# Substitutions in an antibody Fv designed against the MTMR6 GRAM domain

Target, the GRAM domain of human MTMR6: MEHIRTTKVEQVKLLDRFSTSNKSLTGTLYLTATHLLFIDSHQKETWILHHHIASVEKLALTTSGCPLVIQCKNFRTVHFIVPRERDCHDIYNSLLQLSKQ

Starting antibody Fv: VH: EVQLVQSGAEVKKPGSSVKVSCKASGGTSRFYEDSWVRQAPGQGLEWMGVIIPILGDTDYAQKFQGRVTITADESTSTAYMELSSLRSEDTAVYYCARATSSGGGDYFEYWGQGTLVTVSS VL: NFMLTQPHSVSESPGKTVTISCTRSSGSIDEYFVQWYQQRPGSAPTTVIYRQNERPSGVPDRFSGSIDSSSNSASLTISGLKTEDEADYYCQSSDDSSGEYVFGGGTKLTVL

The two are predicted to dock like this:
């Protein structure tokens, strides 16, 4: 897929926005032609169909990493922390293009 | 377009605290971060810390850890920076600066006008 | 922790080209984004380059940025210099270990 420069990013955090402990899951983010896939260290899968993405937002690097926030058409919001800003930028650009399909 | 308007200049004694506000107006996404950057007279820019209100996350430069507190009130669209235990070397212009997701999140797209804080005995 | 080193001052004549360097002390310059800010006296900074070589809307294309991995540095190039370009210029970058944004010491550009 010509819009995909980066297909795999390790050490990505998935934030639990509702936890009082500020809990996060660490895992690997995969970008396919049809889905964004996150697999945590316990092999739990989070699948996001590109077609279901309403918006994607990227923020600047922090000590925790680079925030990548995805809002789905069913109003689900998924918060990722990507460790390297270049990887985050690449995924962000790919999601912008692939979600327009 | 976002505008950042900061509170007025302040004169403070050593050992006291200062709290500077930064009120945002204009159409904005909820996805933004507000940084505080200071500049001593005749000197360069120095980053102090950041808040990402939608995440409830803050991050501070090591130099200011323990002395600076950055907060936000989304209901009034206002960010705050409080610097405690002031010294004469804290005399500077303090800027708020905003990065937004629409600008790619990678640079300070909007700047407040600056707030001069003078620390003198 | 790292530092960004800039020359203290540069000068050049109107119509000419100037390059301002920004050398990173540790970590690779090409691993992290580099921004450039312009600050005129008495004013807040404004961004002229971000993500190495991109321009915000409204910044003329005579402003350009580049990266040199071999010297671990970034450069801001201003061609067709105008007297209005006289300002202080700051580079800025970061790393993932500290999360801090670091500014260079600044370069005073004089247009003579």
């Amino acid at each position: 897929m010509e819009h995909i420069r980066t297909t795999k990013v390790e050490q990505v955090k998935l934030l639990d926005r509702f936890s009082t402990s500020n809990k996060s899951l660490t895992g690997t983010l995969y970008l396919t032609a049809t889905h964004l896939l996150f697999i945590d260290s316990h092999q739990k899968e989070t699948w996001i169909l590109h077609h279901h993405i309403a918006s994607v937002e990227k923020l600047a690097l922090t000590t925790s990493g680079c925030p990548l926030v995805i809002q789905c058409k069913n109003f689900r919001t998924v918060h990722f922390i990507v460790p390297r800003e270049r990887d985050c930028h690449d995924i962000y650009n790919s999601l912008l293009q692939l979600s327009k399909q | 377009e976002v505008q950042l308007v900061q509170s007025g200049a302040e004169v403070k004694k050593p050992g006291s605290s200062v709290k500077v506000s930064c009120k945002a107006s204009g159409g904005t996404s909820r996805f933004y971060e507000d940084s505080w950057v200071r500049q001593a007279p005749g000197q360069g820019l120095e980053w102090m810390g950041v808040i990402i209100p939608i995440l409830g996350d803050t991050d501070y430069a090591q130099k200011f850890q323990g002395r600076v507190t950055i907060t936000a009130d989304e209901s009034t669209s206002t960010a705050y920076m409080e610097l405690s235990s002031l010294r004469s070397e804290d005399t500077a212009v303090y800027y708020c600066a905003r990065a937004t997701s629409s600008g790619g999140g990678d640079y300070f797209e909007y700047w407040g006008q600056g707030t001069l804080v003078t620390v003198s005995s | 922790n790292f530092m960004l080193t800039q020359p203290h001052s540069v000068s050049e004549s109107p119509g000419k080209t100037v390059t301002i360097s920004c050398t990173r002390s540790s970590g690779s310059i090409d691993e992290y984004f580099v921004q450039w800010y312009q600050q005129r006296p008495g004013s807040a900074p404004t961004t002229v380059i971000y993500r190495q070589n991109e321009r915000p809307s409204g910044v003329p294309d005579r402003f350009s940025g580049s990266i040199d991995s071999s010297s671990n540095s970034a450069s801001l190039t201003i061609s067709g210099l105008k007297t209005e370009d006289e300002a202080d210029y700051y580079c800025q970058s970061s790393d993932d270990s500290s999360g801090e944004y670091v500014f260079g010491g600044g370069t005073k550009l004089t247009v003579l």

The target site centres on a loop from L59 to S64. Nearby are strand residues, including E57, K58, V69 and H79, the loop residue R17, and the helical residues E85, R86, H89 and Y92. Binder residues carry H: for the heavy chain or L: for the light chain, target residues have no prefix, and numbering is sequential along each chain.

All structures and outcomes here are computed predictions about the interface, not measurements. Each design is built on the running best, initially the starting Fv, and compared with it.

## Design 1: H:I54->Y

Q: What does tyrosine do in place of this CDR-H2 isoleucine?

A: Predicted binding is stronger, and this becomes the running best. Isoleucine only grazes R17, whereas tyrosine lies against R17 and H79 and hydrogen bonds to them. Its longer reach and polar tip probably suit these side chains.

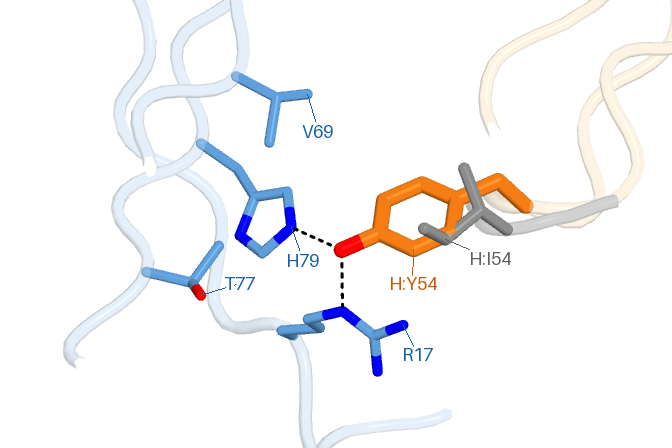
H:I54->Y near R17, V69 and H79, with the old side chain gray, the new one orange and target residues blue. Each close-up shows one of several predicted models, with close polar atoms joined by dashes; the text goes by what most predictions agree on, which may be fewer bonds.

## Design 2: L:F33->K

Q: What happens when lysine replaces this CDR-L1 phenylalanine?

A: The substitution is computed to be highly unfavorable and is dropped. Phenylalanine rests against E85, R86 and H89, and its backbone hydrogen bonds to E85. With lysine, the Fv cannot be placed reliably. Losing the ring and adding positive charge near R86 may both contribute.

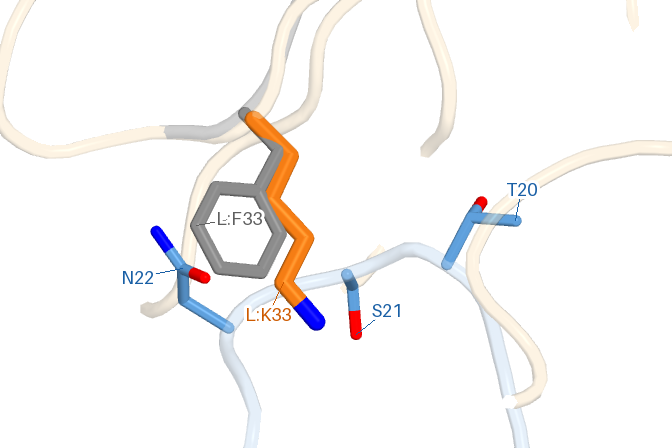
L:F33->K, with the old binder laid onto the new pose and target residues T20, S21 and N22.

## Design 3: H:Y54->F

Q: What follows from removing the hydroxyl of H:Y54?

A: Predicted binding is much weaker, so tyrosine stays. Phenylalanine keeps the ring, but its side chain cannot hydrogen bond to R17 or H79, and the binding geometry becomes uncertain. This suggests that the hydroxyl matters.

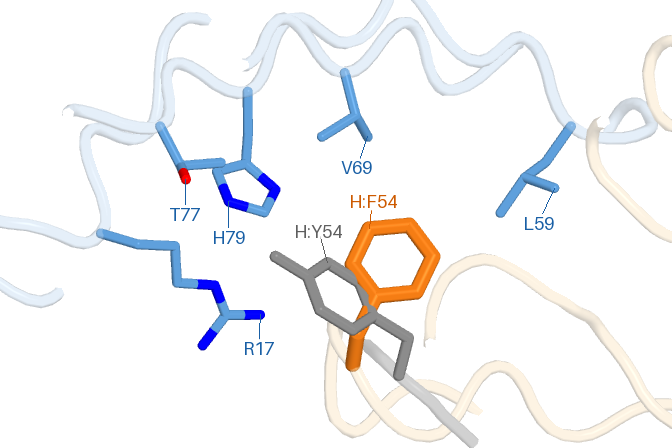
H:Y54->F with target residues R17, V69 and H79.

## Design 4: H:Y54->F, H:S101->D, H:S102->D

Q: How does that phenylalanine fare alongside two aspartates in CDR-H3?

A: The set is predicted to be very harmful and is left behind. H:S101 hydrogen bonds to E57 and the K58 backbone, while H:S102 has no consistent partner. Aspartates might repel E57, but no dependable complex emerges, and H:Y54->F alone already causes a large loss.

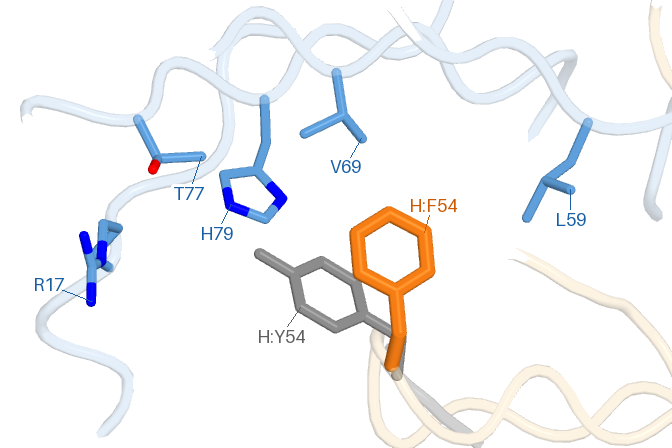
The H:Y54->F substitution of this design, shown with R17, L59 and H79.

## Design 5: L:Y101->K

Q: What does lysine do at this CDR-L3 position?

A: It is computed to be favorable and enters the running best. Tyrosine and lysine each hydrogen bond to the L61 backbone, so the contacts do not explain the gain.

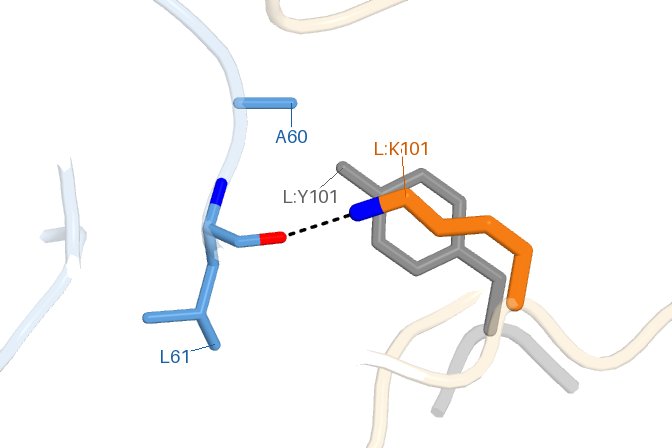
L:Y101->K beside target residues A60 and L61.

## Design 6: H:E33->Y

Q: What if this CDR-H1 glutamate becomes tyrosine?

A: Predicted binding is about the same, and the running best keeps glutamate. Tyrosine still touches L59 and A60 but gives up the hydrogen bond to the A60 backbone. Nearby, H:Y54 shifts its packing from H79 to P67, and H:L55 from P67 to I81. The lost bond may be dispensable or offset by these shifts.

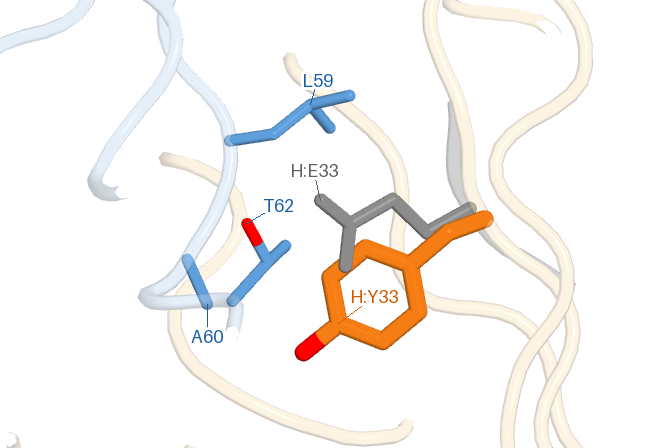
H:E33->Y with target residues L59, A60 and T62.

## Design 7: H:L55->V, L:F33->R, L:D95->W

Q: How do valine, arginine and tryptophan act together across three loops?

A: They are computed to be strongly unfavorable, and none is kept. Beforehand, H:L55 meets P67, L:F33 lies along the helix, and L:D95 skims L61. Afterwards, the placement of the Fv is uncertain. Another positive residue at L:33 recalls design 2, though any of the three could contribute.

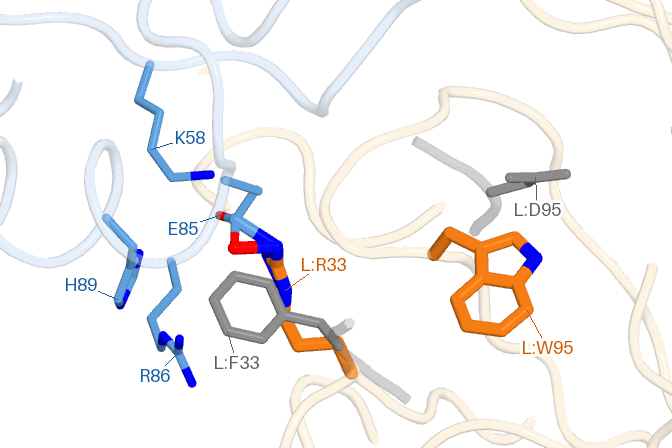
L:F33->R and L:D95->W with K58, E85, R86 and H89.

## Design 8: H:R30->I, L:E31->D, L:K101->R

Q: What comes of pairing an isoleucine with two substitutions that preserve charge?

A: Predicted binding is weaker, leaving the running best unchanged. H:30 loses its faint contact with Q71, and the shorter L:D31 still brushes R84 and R86 but no longer E85. L:R101 retains the hydrogen bond to the L61 backbone, while H:I52 replaces H:E33 against L59. These small changes offer no clear cause.

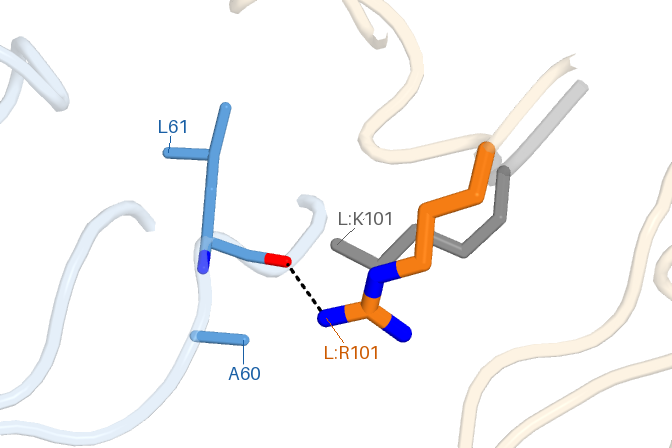
L:K101->R beside target residues A60 and L61.

## Design 9: H:Y32->K, H:A99->K, L:R51->Q

Q: What happens with two heavy-chain lysines and a glutamine in CDR-L2?

A: The combination is predicted to be very harmful and is discarded. H:Y32 and H:A99 sit at the edge of L59, while L:R51 presses against H89 and hydrogen bonds to it. The new complex is too uncertain to interpret, but charges near hydrophobic L59 or a disturbed H89 contact could be responsible.

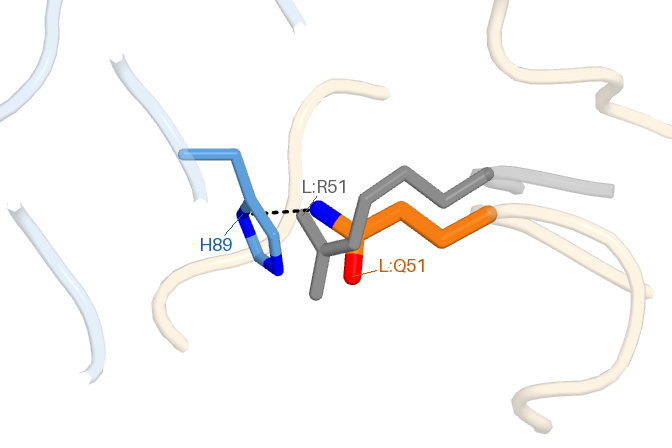
L:R51->Q with target residue H89.

## Design 10: H:D106->A

Q: What does trimming this CDR-H3 aspartate to alanine do?

A: Predicted binding weakens, so aspartate remains. It forms a salt bridge with K58, although it also lies near the negative E85. Alanine makes no lasting contact, and L:F33 loses its hydrogen bond to E85 and its packing against R86. A new salt bridge between L:D96 and R84 apparently does not compensate.

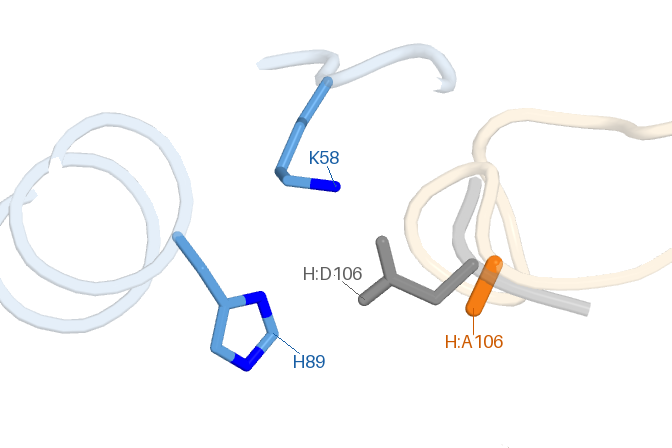
H:D106->A with target residues K58 and H89.

## Design 11: L:F33->W, L:S98->G, L:K101->L

Q: How does a larger ring at L:33 fare with glycine and leucine in CDR-L3?

A: This design is computed to be highly unfavorable and is set aside. It alters the residue lying against E85, R86 and H89, a serine grazing T63, and the lysine bonded to the L61 backbone. No trustworthy arrangement results. Tryptophan may be too bulky, and leucine's side chain cannot hydrogen bond, but neither effect is isolated.

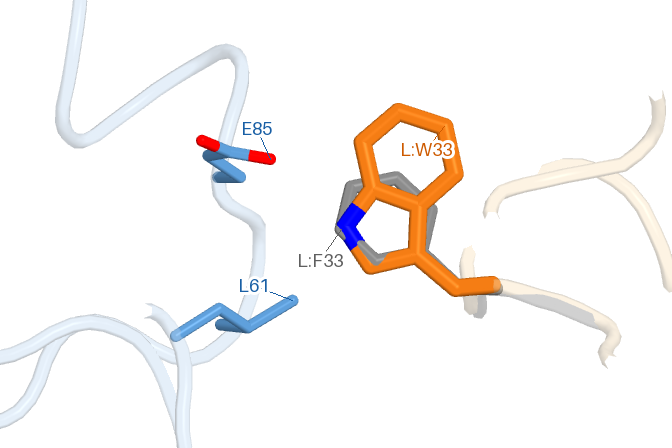
L:F33->W, with the old binder laid onto the new pose and target residues L61 and E85.

## Design 12: H:G105->Y

Q: What if this CDR-H3 glycine gains a tyrosine side chain?

A: Predicted binding is far weaker, and glycine is retained. Its backbone hydrogen bonds directly to the backbone of A60, whereas the tyrosine design finds no well-defined position. Glycine's flexibility and small size probably help the two main chains approach.

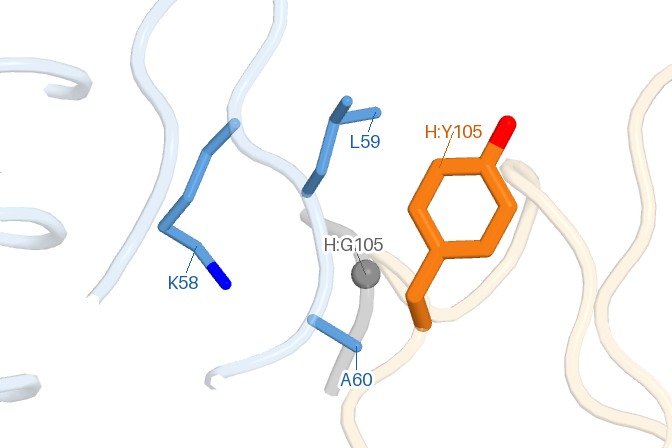
H:G105->Y with target residues K58, L59 and A60.

## Design 13: H:E33->L, H:G105->W, L:Y32->N

Q: What does tryptophan at H:105 do together with substitutions in CDR-H1 and CDR-L1?

A: The trio is predicted to be harmful and is not carried forward. H:W105 exchanges the A60 hydrogen bond for one to the K58 backbone and leans on K58 and L59, so a large ring can be accommodated here. H:L33 keeps only its packing against A60, while L:N32 gains a hydrogen bond to E85.

Despite some new packing elsewhere, H:F31 loses contact with E57 and V69, and H:S101 loses its hydrogen bond to E57. That disruption may outweigh the gains.

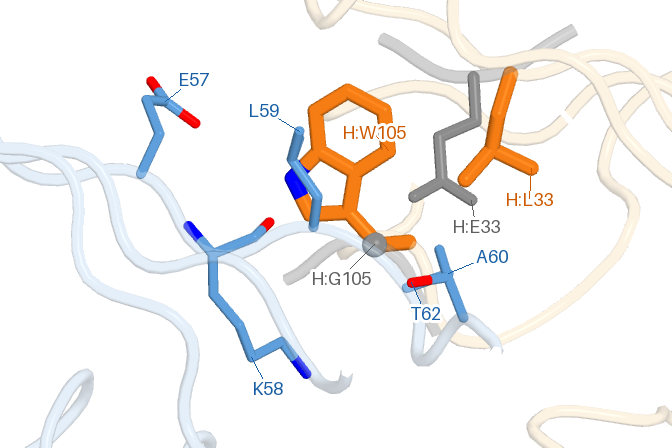
H:G105->W and H:E33->L with E57, K58, L59 and A60.

## Design 14: H:D106->Y

Q: How does tyrosine compare with aspartate at H:106?

A: It is computed to be unfavorable, and aspartate stays. Tyrosine contacts K58 and H89 and hydrogen bonds to H89, but the salt bridge disappears, as does the bond from L:F33 to E85. Alanine shares those losses, suggesting that negative charge serves this position better than added bulk.

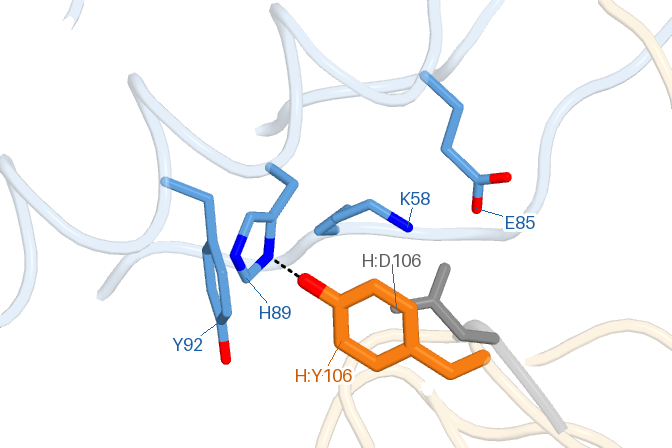
H:D106->Y with K58, E85, H89 and Y92.

## Design 15: L:D30->G, L:Y32->N, L:Q52->D

Q: What happens when three light-chain residues facing the helix change together?

A: Predicted binding is stronger, and all three join the running best. L:D52 turns a glancing contact with R86 into a salt bridge. Where tyrosine only brushes E85, L:N32 hydrogen bonds to it and, through its backbone, to R86. L:G30 preserves that position's backbone bond to R86. Better polar matching is a plausible reason, though no substitution can take sole credit.

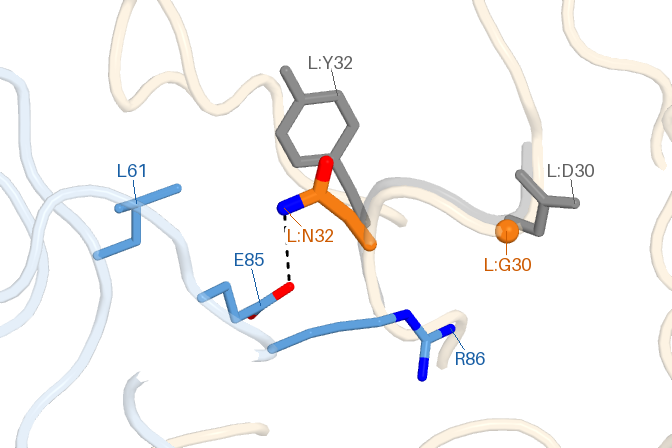
L:Y32->N and L:D30->G with L61, E85 and R86.

## Design 16: H:Y54->F

Q: What does removing the hydroxyl do in the current running best?

A: The substitution is predicted to be harmful, so tyrosine is kept. The loss is smaller than in design 3, and this time the contacts can be read. Phenylalanine retains packing against V69 and H79 and adds L59, but the hydrogen bond to H79 and the backbone bond to R17 vanish. Packing alone seems a poor replacement.

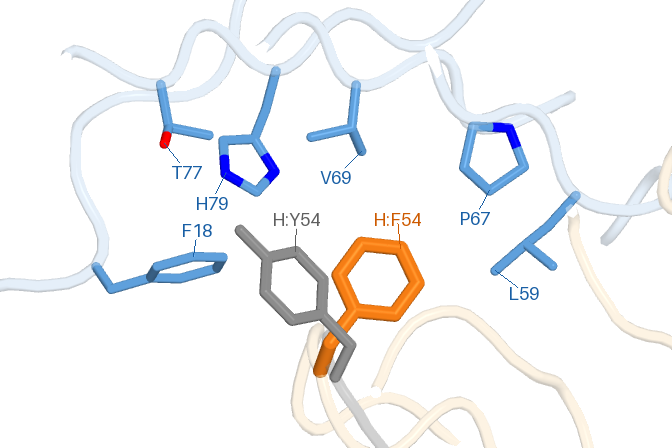
H:Y54->F with L59, P67, V69 and H79.

## Design 17: H:E33->S, L:S94->F, L:K101->Y

Q: How does serine at H:33 fare with two aromatic residues in CDR-L3?

A: The set is predicted to be helpful and becomes the running best. L:F94 packs against L61 and T62, where serine barely reaches L61 and E85. L:Y101 keeps the bond to the L61 backbone and also rests against that residue. H:S33 gives up glutamate's packing and hydrogen bond, merely grazing A60, while H:F31 gains contact with L59 and H:I52 with A60.

Covering the hydrophobic loop may explain the gain. Since lysine is preferred in design 5, tyrosine at L:101 may depend on its new neighbors or simply be carried by them.

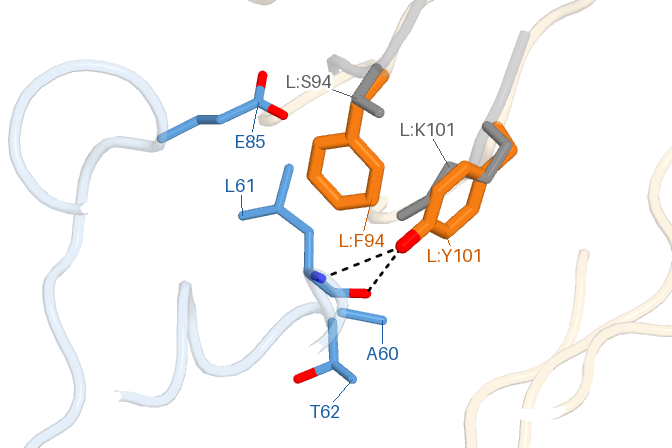
L:K101->Y and L:S94->F with A60, L61, T62 and E85.

## Design 18: H:S101->H

Q: What if histidine replaces this CDR-H3 serine?

A: It is predicted to be harmless, with no clear gain, so serine stays. Serine hydrogen bonds to E57, the K58 backbone and, through its own backbone, Y92. Histidine only skims E57, and H:G104 loses its bond to K58. However, H:S102 now bonds to E57 and the H:G103 backbone to Y92, which probably compensates.

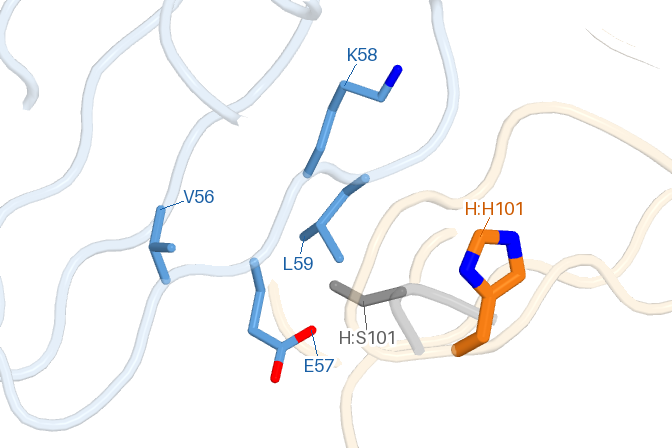
H:S101->H with V56, E57, K58 and L59.

## Design 19: L:N32->H

Q: How does histidine compare with asparagine at L:32?

A: Predicted binding is essentially unchanged, and the running best keeps asparagine. Histidine reproduces the packing and hydrogen bond with E85 and the backbone bond to R86, although H:F31 loses contact with L59. Either polar side chain appears able to fill this role.

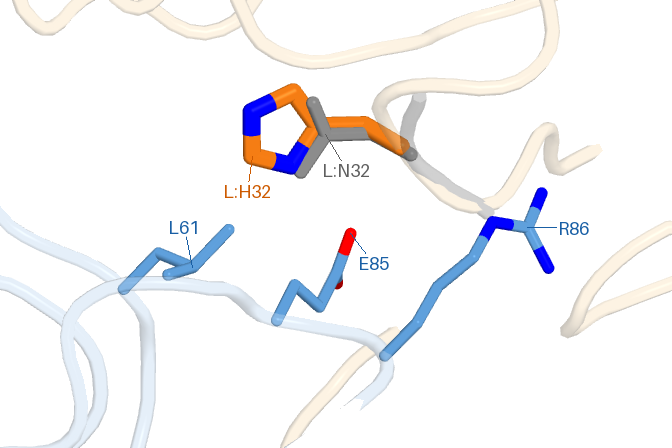
L:N32->H with L61, E85 and R86.

## The overall best: H:E33->S, H:I54->Y, L:D30->G, L:Y32->N, L:Q52->D, L:S94->F

Design 17 is the overall best, with a confidently modelled interface and predicted binding far stronger than that of the starting Fv. Position L:101 ends as it begins, with tyrosine.

Final sequence: VH: EVQLVQSGAEVKKPGSSVKVSCKASGGTSRFYSDSWVRQAPGQGLEWMGVIIPYLGDTDYAQKFQGRVTITADESTSTAYMELSSLRSEDTAVYYCARATSSGGGDYFEYWGQGTLVTVSS VL: NFMLTQPHSVSESPGKTVTISCTRSSGSIGENFVQWYQQRPGSAPTTVIYRDNERPSGVPDRFSGSIDSSSNSASLTISGLKTEDEADYYCQSFDDSSGEYVFGGGTKLTVL

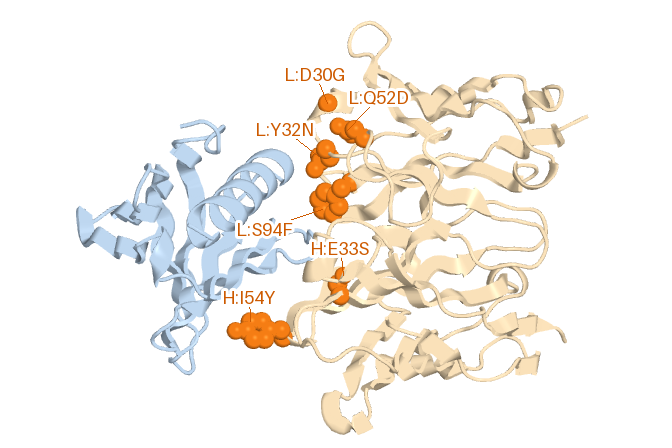
The whole final complex, with the target pale blue, the binder pale orange and side chains that differ from the start as orange spheres.

## What this target wants from a binder

Along the strands, the predictions favor an aromatic ring with a polar tip at H:54, where tyrosine reaches V69 and H79, and a negative side chain at H:106 to pair with K58. H:F31 adds packing around E57 and V69, although it is never varied.

At the helix, they favor phenylalanine at L:33 with polar partners nearby: asparagine or histidine at L:32 for E85, aspartate at L:52 for R86, and the retained L:R51 for H89. Around the central loop, they favor a combination that sets L:F94 and L:Y101 against L61, while the unvaried H:D59 hydrogen bonds to T63. Much of this support comes from grouped substitutions.

The predictions leave some freedom at H:33 and H:101. They argue against removing the H:Y54 hydroxyl, neutralizing H:D106, putting positive charge at L:33, or replacing H:G105 with a bulky ring.